Interviewer: How does a small protein grip a site that is partly a greasy helix with exposed glycines, and partly strands and loops studded with charges? That is the problem posed by a DUF4258 domain-containing protein from a Flavobacteriales bacterium.

The target sequence is: MLRRLRIYFTGFALGLIMVYVMFGNDDSRDLDIWTPSQRILEEIRNDSVLLESEEMICYQECLELSDSLLLSIWTDAEVESLNPGGKPYQYAITLETDEVAYRAIVERNEAEEQRLIKIEDKKTTTYCDCD

The starting design, an 80-residue minibinder, is: SLSKLRRMINFYNAMRDEQDMIVEKVEKELMAEAKKEGTEEAEKEAKETVEDLKGFFHGINFAFEIAIIIEAIKVIEENQ

Predicted structure:
Amino acid sequence: MLRRLRIYFTGFALGLIMVYVMFGNDDSRDLDIWTPSQRILEEIRNDSVLLESEEMICYQECLELSDSLLLSIWTDAEVESLNPGGKPYQYAITLETDEVAYRAIVERNEAEEQRLIKIEDKKTTTYCDCD
Amino acid sequence: SLSKLRRMINFYNAMRDEQDMIVEKVEKELMAEAKKEGTEEAEKEAKETVEDLKGFFHGINFAFEIAIIIEAIKVIEENQ
Repeated sequence: MLRRLRIYFTGFALGLIMVYVMFGNDDSRDLDIWTPSQRILEEIRNDSVLLESEEMICYQECLELSDSLLLSIWTDAEVESLNPGGKPYQYAITLETDEVAYRAIVERNEAEEQRLIKIEDKKTTTYCDCD
Repeated sequence: SLSKLRRMINFYNAMRDEQDMIVEKVEKELMAEAKKEGTEEAEKEAKETVEDLKGFFHGINFAFEIAIIIEAIKVIEENQ
């Protein structure tokens, strides 16, 4: 019982430190720390089955995405969990710059397999039929 | 600000998903190792380690939940 309480408060203390480091100032670009969002993107970049899937190739061809632009989606984008606390895990990956705006949805199942649901070009109305 | 609140919530939700995946992976690996040893003591230790990990994550999550509530209150007060 006491051991569990000590572990809980250790986690709480670490959580407070993380909040302070990451959100204590309004300038988060000075923080160079590994985040869950970066881990999710790393998992996508390292999954050759996902990157070579028929869905990925179809969306890349339909949207005329260069290899470098596609890599930028999995490197520089913002990640949002669409189904927090639930399964399957779904993530919205959004890359928005002055020039481009793309939104990709990737699903991860219980077997840790990743599947591309879609990629949208938010600046156009291009429809891709990539089931 | 509202922007900060959104970033905190997005980070928290992604962090929770990663925690769940870690717990599932650790539980699977530790129980497999405990069954390989075949002793009741090994299985008990594996289960206790998993519960310790969950407790650690609960502590982290509570700190973030408090921080999010505080920021939400600030945003509400700023819009009044």

Designer: It meets the target with two helices. The first reaches across the mixed surface, and the second lies along the greasy helix. All structures and binding effects here are computed, not measured. Each trial alters the incumbent, the best design so far, and is compared with it.

Interviewer: Binder Phe56, in the second helix, rests against target Thr10, Gly11 and Leu14. What does F56M do to affinity?

Designer: No discernible effect is predicted, so the incumbent stays. Methionine only grazes target Ile7 and Gly11, while binder Ile60 gains contact with target Gly15. The aromatic ring seems dispensable in this setting.

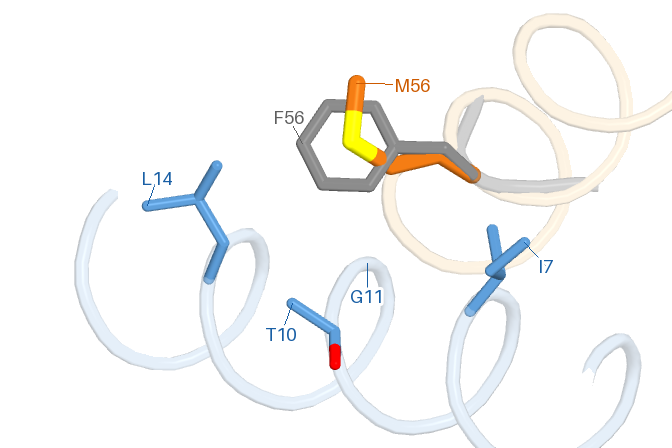
F56M is shown with the old side chain gray, the new one orange, and target Ile7, Thr10, Gly11 and Leu14 blue. Each close-up shows one of several predicted models, with close polar atoms joined by dashes; a bond that most other predictions lack is treated as absent in the text.

Interviewer: Binder Asn13, in the first helix, touches target Pro84, while binder Lys44, in the second, has no lasting contact. How would you characterise N13H+K44E?

Designer: Binding is unchanged in the prediction, and neither substitution is kept. Histidine still meets the proline, and glutamate finds no partner. Binder Glu48 gains packing against target Arg3, while binder Glu18 loses packing against target Arg39.

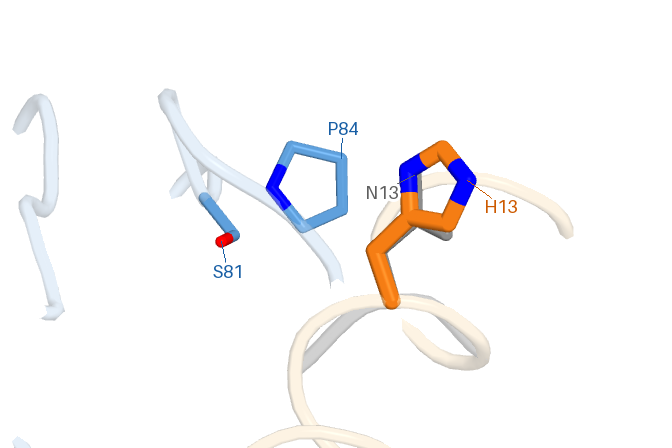
N13H is shown beside target Ser81 and Pro84.

Interviewer: Binder Glu18 lies against target Pro36 and Arg39, forming a salt bridge with the latter, and binder Phe62 touches target Phe12. Does E18F+F62V tighten or loosen binding?

Designer: It loosens it, by the look of the model, and both are dropped. Valine still reaches target Phe12, but binder Phe18 holds nothing, and binder Phe11 loses target Phe23, Thr35 and Pro36. The missing salt bridge is a plausible cause, though the two substitutions cannot be separated.

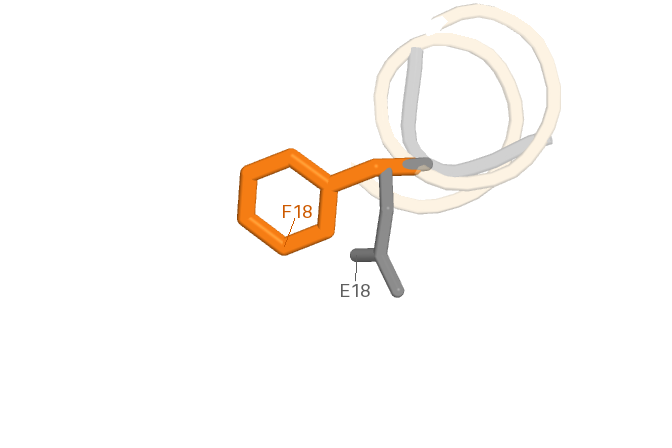
E18F is shown with the old binder laid onto the new pose.

Interviewer: Binder Ile60, in the second helix, sits against target Gly11, and their backbones share a hydrogen bond. How does I60F affect affinity?

Designer: Predicted affinity is about the same, so isoleucine stays. The ring spreads over target Gly11, Leu14, Gly15 and Met18, but binder Phe11 loses that methionine. One contact may simply replace another.

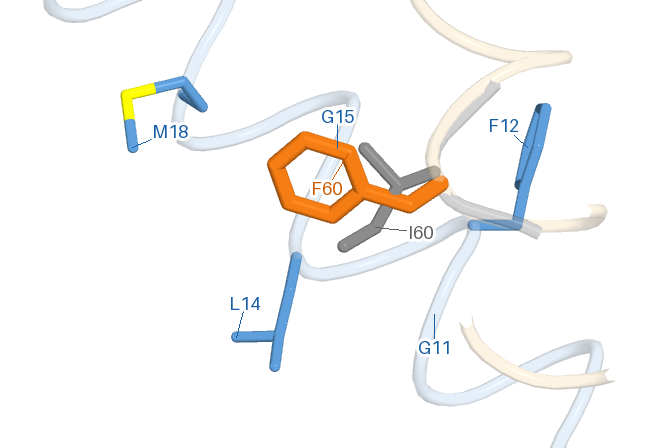
I60F is shown with target Gly11, Phe12, Leu14, Gly15 and Met18.

Interviewer: Binder Ala14, in the first helix, just brushes target Pro36, Ile40 and Ser81. What is the binding outcome of A14L?

Designer: Improved binding is predicted, and this becomes the incumbent. Leucine nestles among target Pro36, Ser37, Val79, Glu80, Ser81 and Tyr91, and binder Asn10 gains a hydrogen bond to the backbone of target Val79. Leucine probably fills a hollow between helix and strands that alanine's methyl group leaves mostly empty.

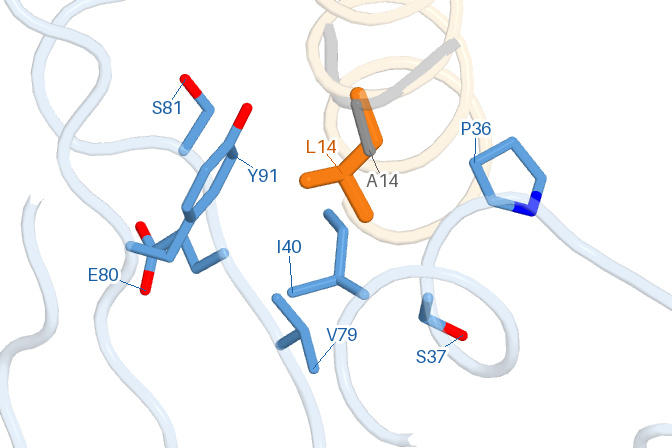
A14L is shown among target Pro36, Ser37, Ile40, Val79, Glu80, Ser81 and Tyr91.

Interviewer: Binder Lys4, early in the first helix, leans on target Phe23 and hydrogen-bonds to its backbone. With K4I, is binding tighter or looser?

Designer: Seemingly neither, as modelled, and lysine stays. Isoleucine makes no lasting contact, while binder Asp52 gains a salt bridge with target Arg4. Either the lysine contributes little or the new bridge offsets its loss.

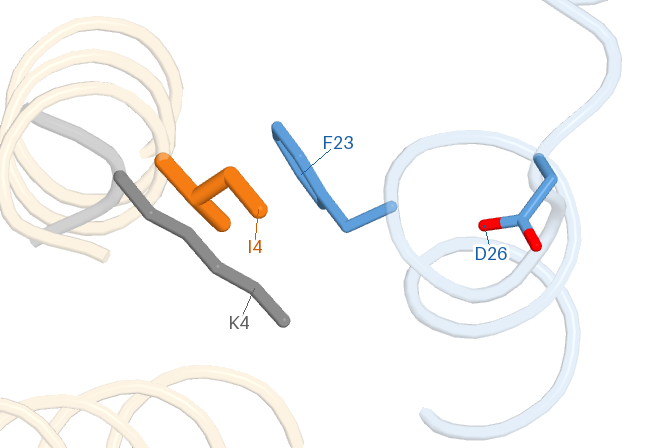
K4I is shown near target Phe23 and Asp26.

Interviewer: Back at binder Ile60, with its packing and backbone hydrogen bond to target Gly11, what is the effect of I60T?

Designer: Predicted affinity increases, and I60T joins A14L in the incumbent. Threonine keeps the backbone bond, adds another hydrogen bond to the backbone of target Gly11 and touches target Gly15, though binder Leu14 loses target Glu80. Glycines leave a helix backbone accessible, which may explain why a small hydroxyl-bearing residue gains where phenylalanine does not.

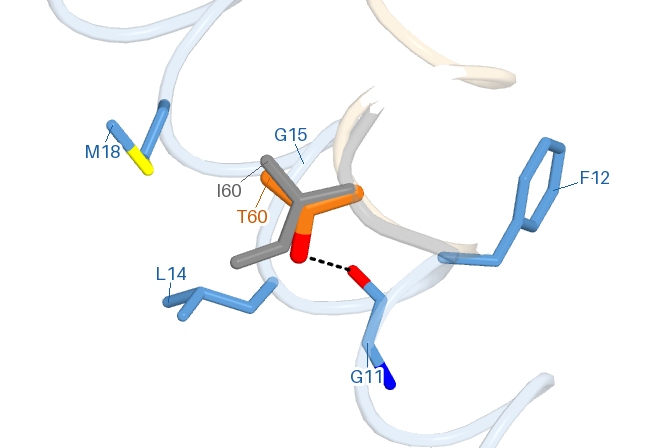
I60T is shown with target Gly11, Phe12, Leu14, Gly15 and Met18.

Interviewer: Binder Lys74, late in the second helix, has no regular partner on the target. How does binding fare with K74E?

Designer: It is predicted to be unchanged, and the substitution is not kept. Glutamate also stays clear of the target, so the charge reversal is probably too remote to matter.

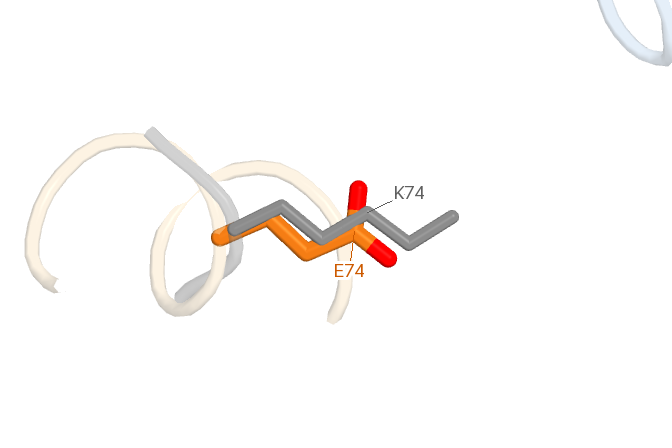
K74E is shown in close-up on the binder.

Interviewer: Binder Asn10 bonds to the backbone of target Val79 and touches target Glu80. Binder Phe56 covers target Thr10, Gly11 and Leu14. Does N10L+F56Q tighten or loosen binding?

Designer: It tightens it, going by the prediction, and both enter the incumbent. Leucine gives up the hydrogen bond and lies against target Glu78 and Glu80, while glutamine only skims target Ile7, Gly11 and Leu14. The glutamates' hydrocarbon stems may offer leucine a useful surface, but this trial alone cannot assign the credit.

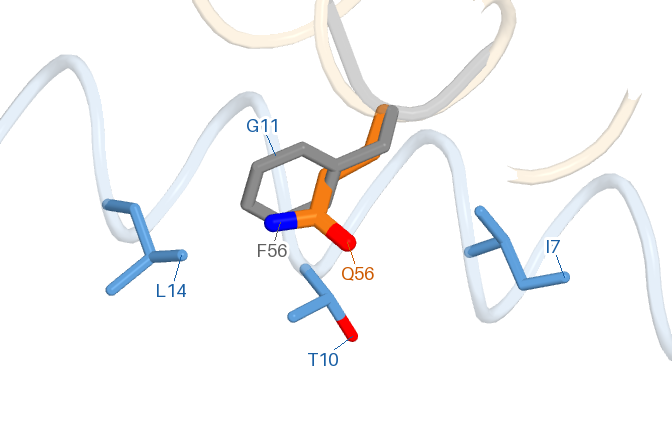
F56Q is shown beside target Ile7, Thr10, Gly11 and Leu14.

Interviewer: Binder Asn13 still touches target Pro84. What does N13I do to affinity?

Designer: Predicted affinity decreases sharply, so asparagine stays. Isoleucine keeps the proline contact, and binder Leu10 loses target Glu80, which hardly explains so large a drop. Since histidine is tolerated in the earlier pair, this position may prefer a polar side chain or dislike branching next to the backbone.

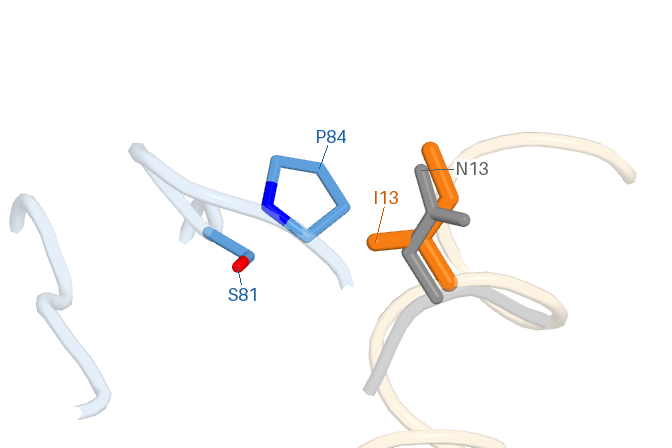
N13I is shown beside target Ser81 and Pro84.

Interviewer: Binder Met15, in the first helix, makes only glancing contact with target Met18 and Pro36. How would you characterise M15Q?

Designer: Binding is predicted to be severely impaired, and methionine stays. The variant cannot be placed reliably on the target, so its contacts are unknown. Methionine's light contacts do not explain this, though it may support the hydrophobic surface around it in a way a polar amide cannot.

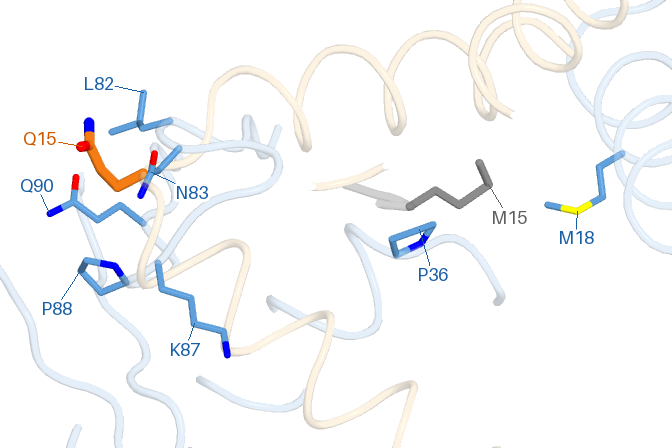
M15Q is laid onto the earlier design's pose, near target residues including Met18, Pro36, Leu82 and Asn83.

Interviewer: Binder Asp17 hydrogen-bonds to target Ser81 and the backbone of target Gly85, and touches target Tyr89. Binder Glu48 grazes target Arg3. Is binding tighter or looser with D17H+E48L?

Designer: Far looser, by the look of the model, so neither is kept. Leucine still grazes the arginine, but histidine has no stable contact. Binder Arg6, Phe11 and Asn13 also lose their links to target Glu78, Pro36 and Pro84, respectively. I suspect the lost aspartate hydrogen bonds, although neither substitution is tested alone.

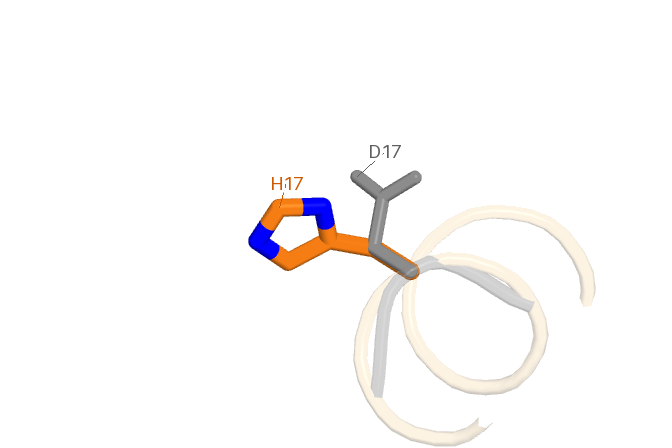
D17H is shown with the old binder laid onto the new pose.

Interviewer: Binder Leu10 lies against target Glu78 and Glu80. How does L10N affect affinity?

Designer: Computed affinity falls steeply, with no dependable arrangement of the complex, and leucine stays. This reversal separates the earlier pair: with binder Gln56 present, Leu10 matters greatly. Asparagine is tolerated alongside binder Phe56, so perhaps the binder cannot spare hydrophobic contact at both positions.

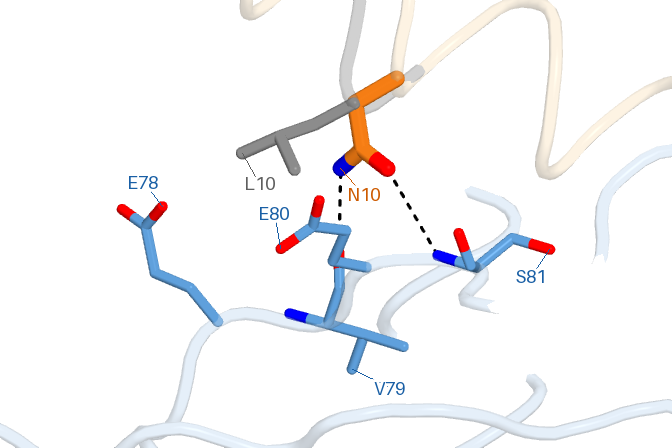
L10N is shown with target Glu78, Val79, Glu80 and Ser81.

Interviewer: Binder Phe64, in the second helix, meets target Met18 and Val19. What is the binding outcome of F64W?

Designer: Impaired binding is predicted, so phenylalanine stays. Tryptophan keeps those partners and adds target Gly15, Met22 and Phe23. Meanwhile target Phe23 loses binder Phe11 and meets binder Arg7. The larger ring may crowd an arrangement that already fits.

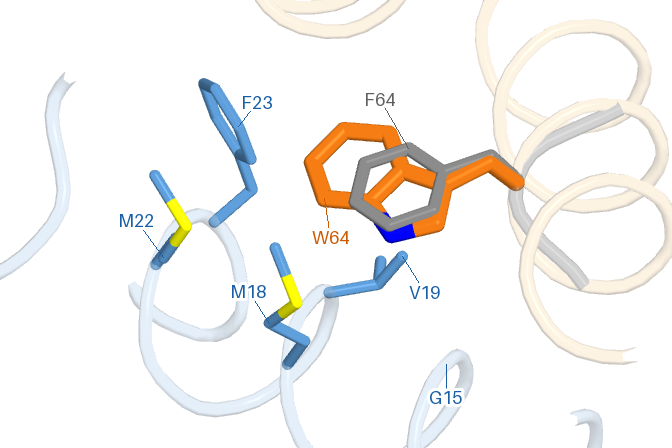
F64W is shown with target Gly15, Met18, Val19, Met22 and Phe23.

Interviewer: Binder Phe11 sits among target Met18, Met22, Phe23, Thr35 and Pro36, and binder Met15 brushes target Met18 and Pro36. Does F11H+M15Q tighten or loosen binding?

Designer: It is expected to loosen it greatly, and the incumbent stands. No trustworthy bound structure emerges. Making this hydrophobic patch polar is probably costly, but M15Q alone already brings a large drop, so histidine's share is unknown.

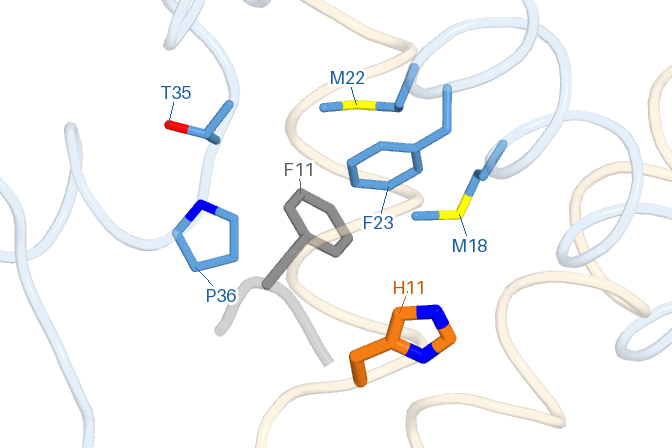
F11H is laid onto the earlier design's pose, among target Met18, Met22, Phe23, Thr35 and Pro36.

Interviewer: Binder Leu14 contacts target Pro36, Ser37, Val79, Ser81 and Tyr91. What does L14Y do to affinity?

Designer: Predicted affinity decreases greatly, and leucine stays. Tyrosine touches only target Pro36 and Ile40, and binder Arg6, Leu10 and Asn13 lose target Glu78, Glu80 and Pro84, respectively. Tyrosine seems too large for the hollow and may lever the first helix off the strands.

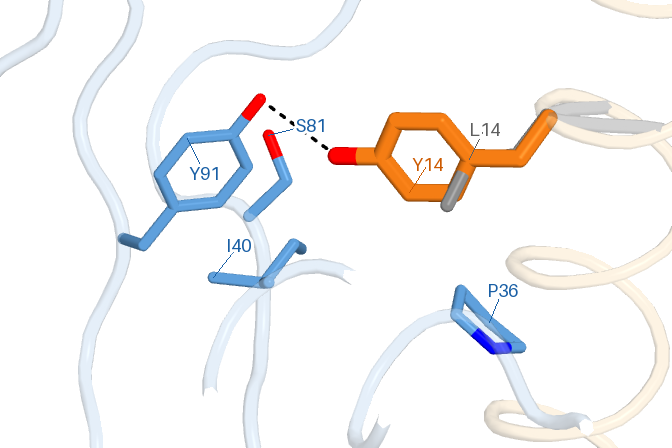
L14Y is shown with target Pro36, Ile40, Ser81 and Tyr91, with the old binder laid onto the new pose.

Interviewer: Which design comes out best overall?

Designer: The one carrying N10L+A14L+F56Q+I60T. It is predicted to bind far better than the start, and its interface is modelled with confidence.

Its sequence is: SLSKLRRMILFYNLMRDEQDMIVEKVEKELMAEAKKEGTEEAEKEAKETVEDLKGQFHGTNFAFEIAIIIEAIKVIEENQ

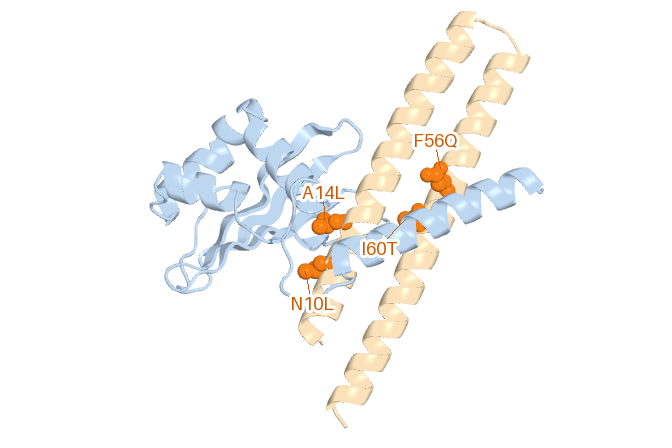
The whole final complex is shown with the target pale blue, the binder pale orange, and the side chains that differ from the start as orange spheres.

Interviewer: So what does this target want from a binder?

Designer: On the binder's first helix, the predictions favor hydrophobic side chains that fit: leucine at 14, where alanine seems too small and tyrosine too large, methionine at 15, and leucine at 10, at least alongside Gln56. Binder Phe11 sits in the patch around target Met18 and Pro36. Binder Asp17 hydrogen-bonds to target Ser81 and Gly85, and binder Glu18 pairs with target Arg39. Those three binder residues look worth keeping, though the evidence comes from paired substitutions.

On the second helix, they favor threonine at 60, bonding to the backbone of target Gly11, and phenylalanine over tryptophan at 64. Binder Phe62, Ala63, Ile66 and Ala67 cover more of the greasy helix, while positions 4, 44, 56 and 74 appear more tolerant. The predictions argue against isoleucine at 13, glutamine at 15, and extra bulk where a side chain already fits, even when that bulk touches more of the target.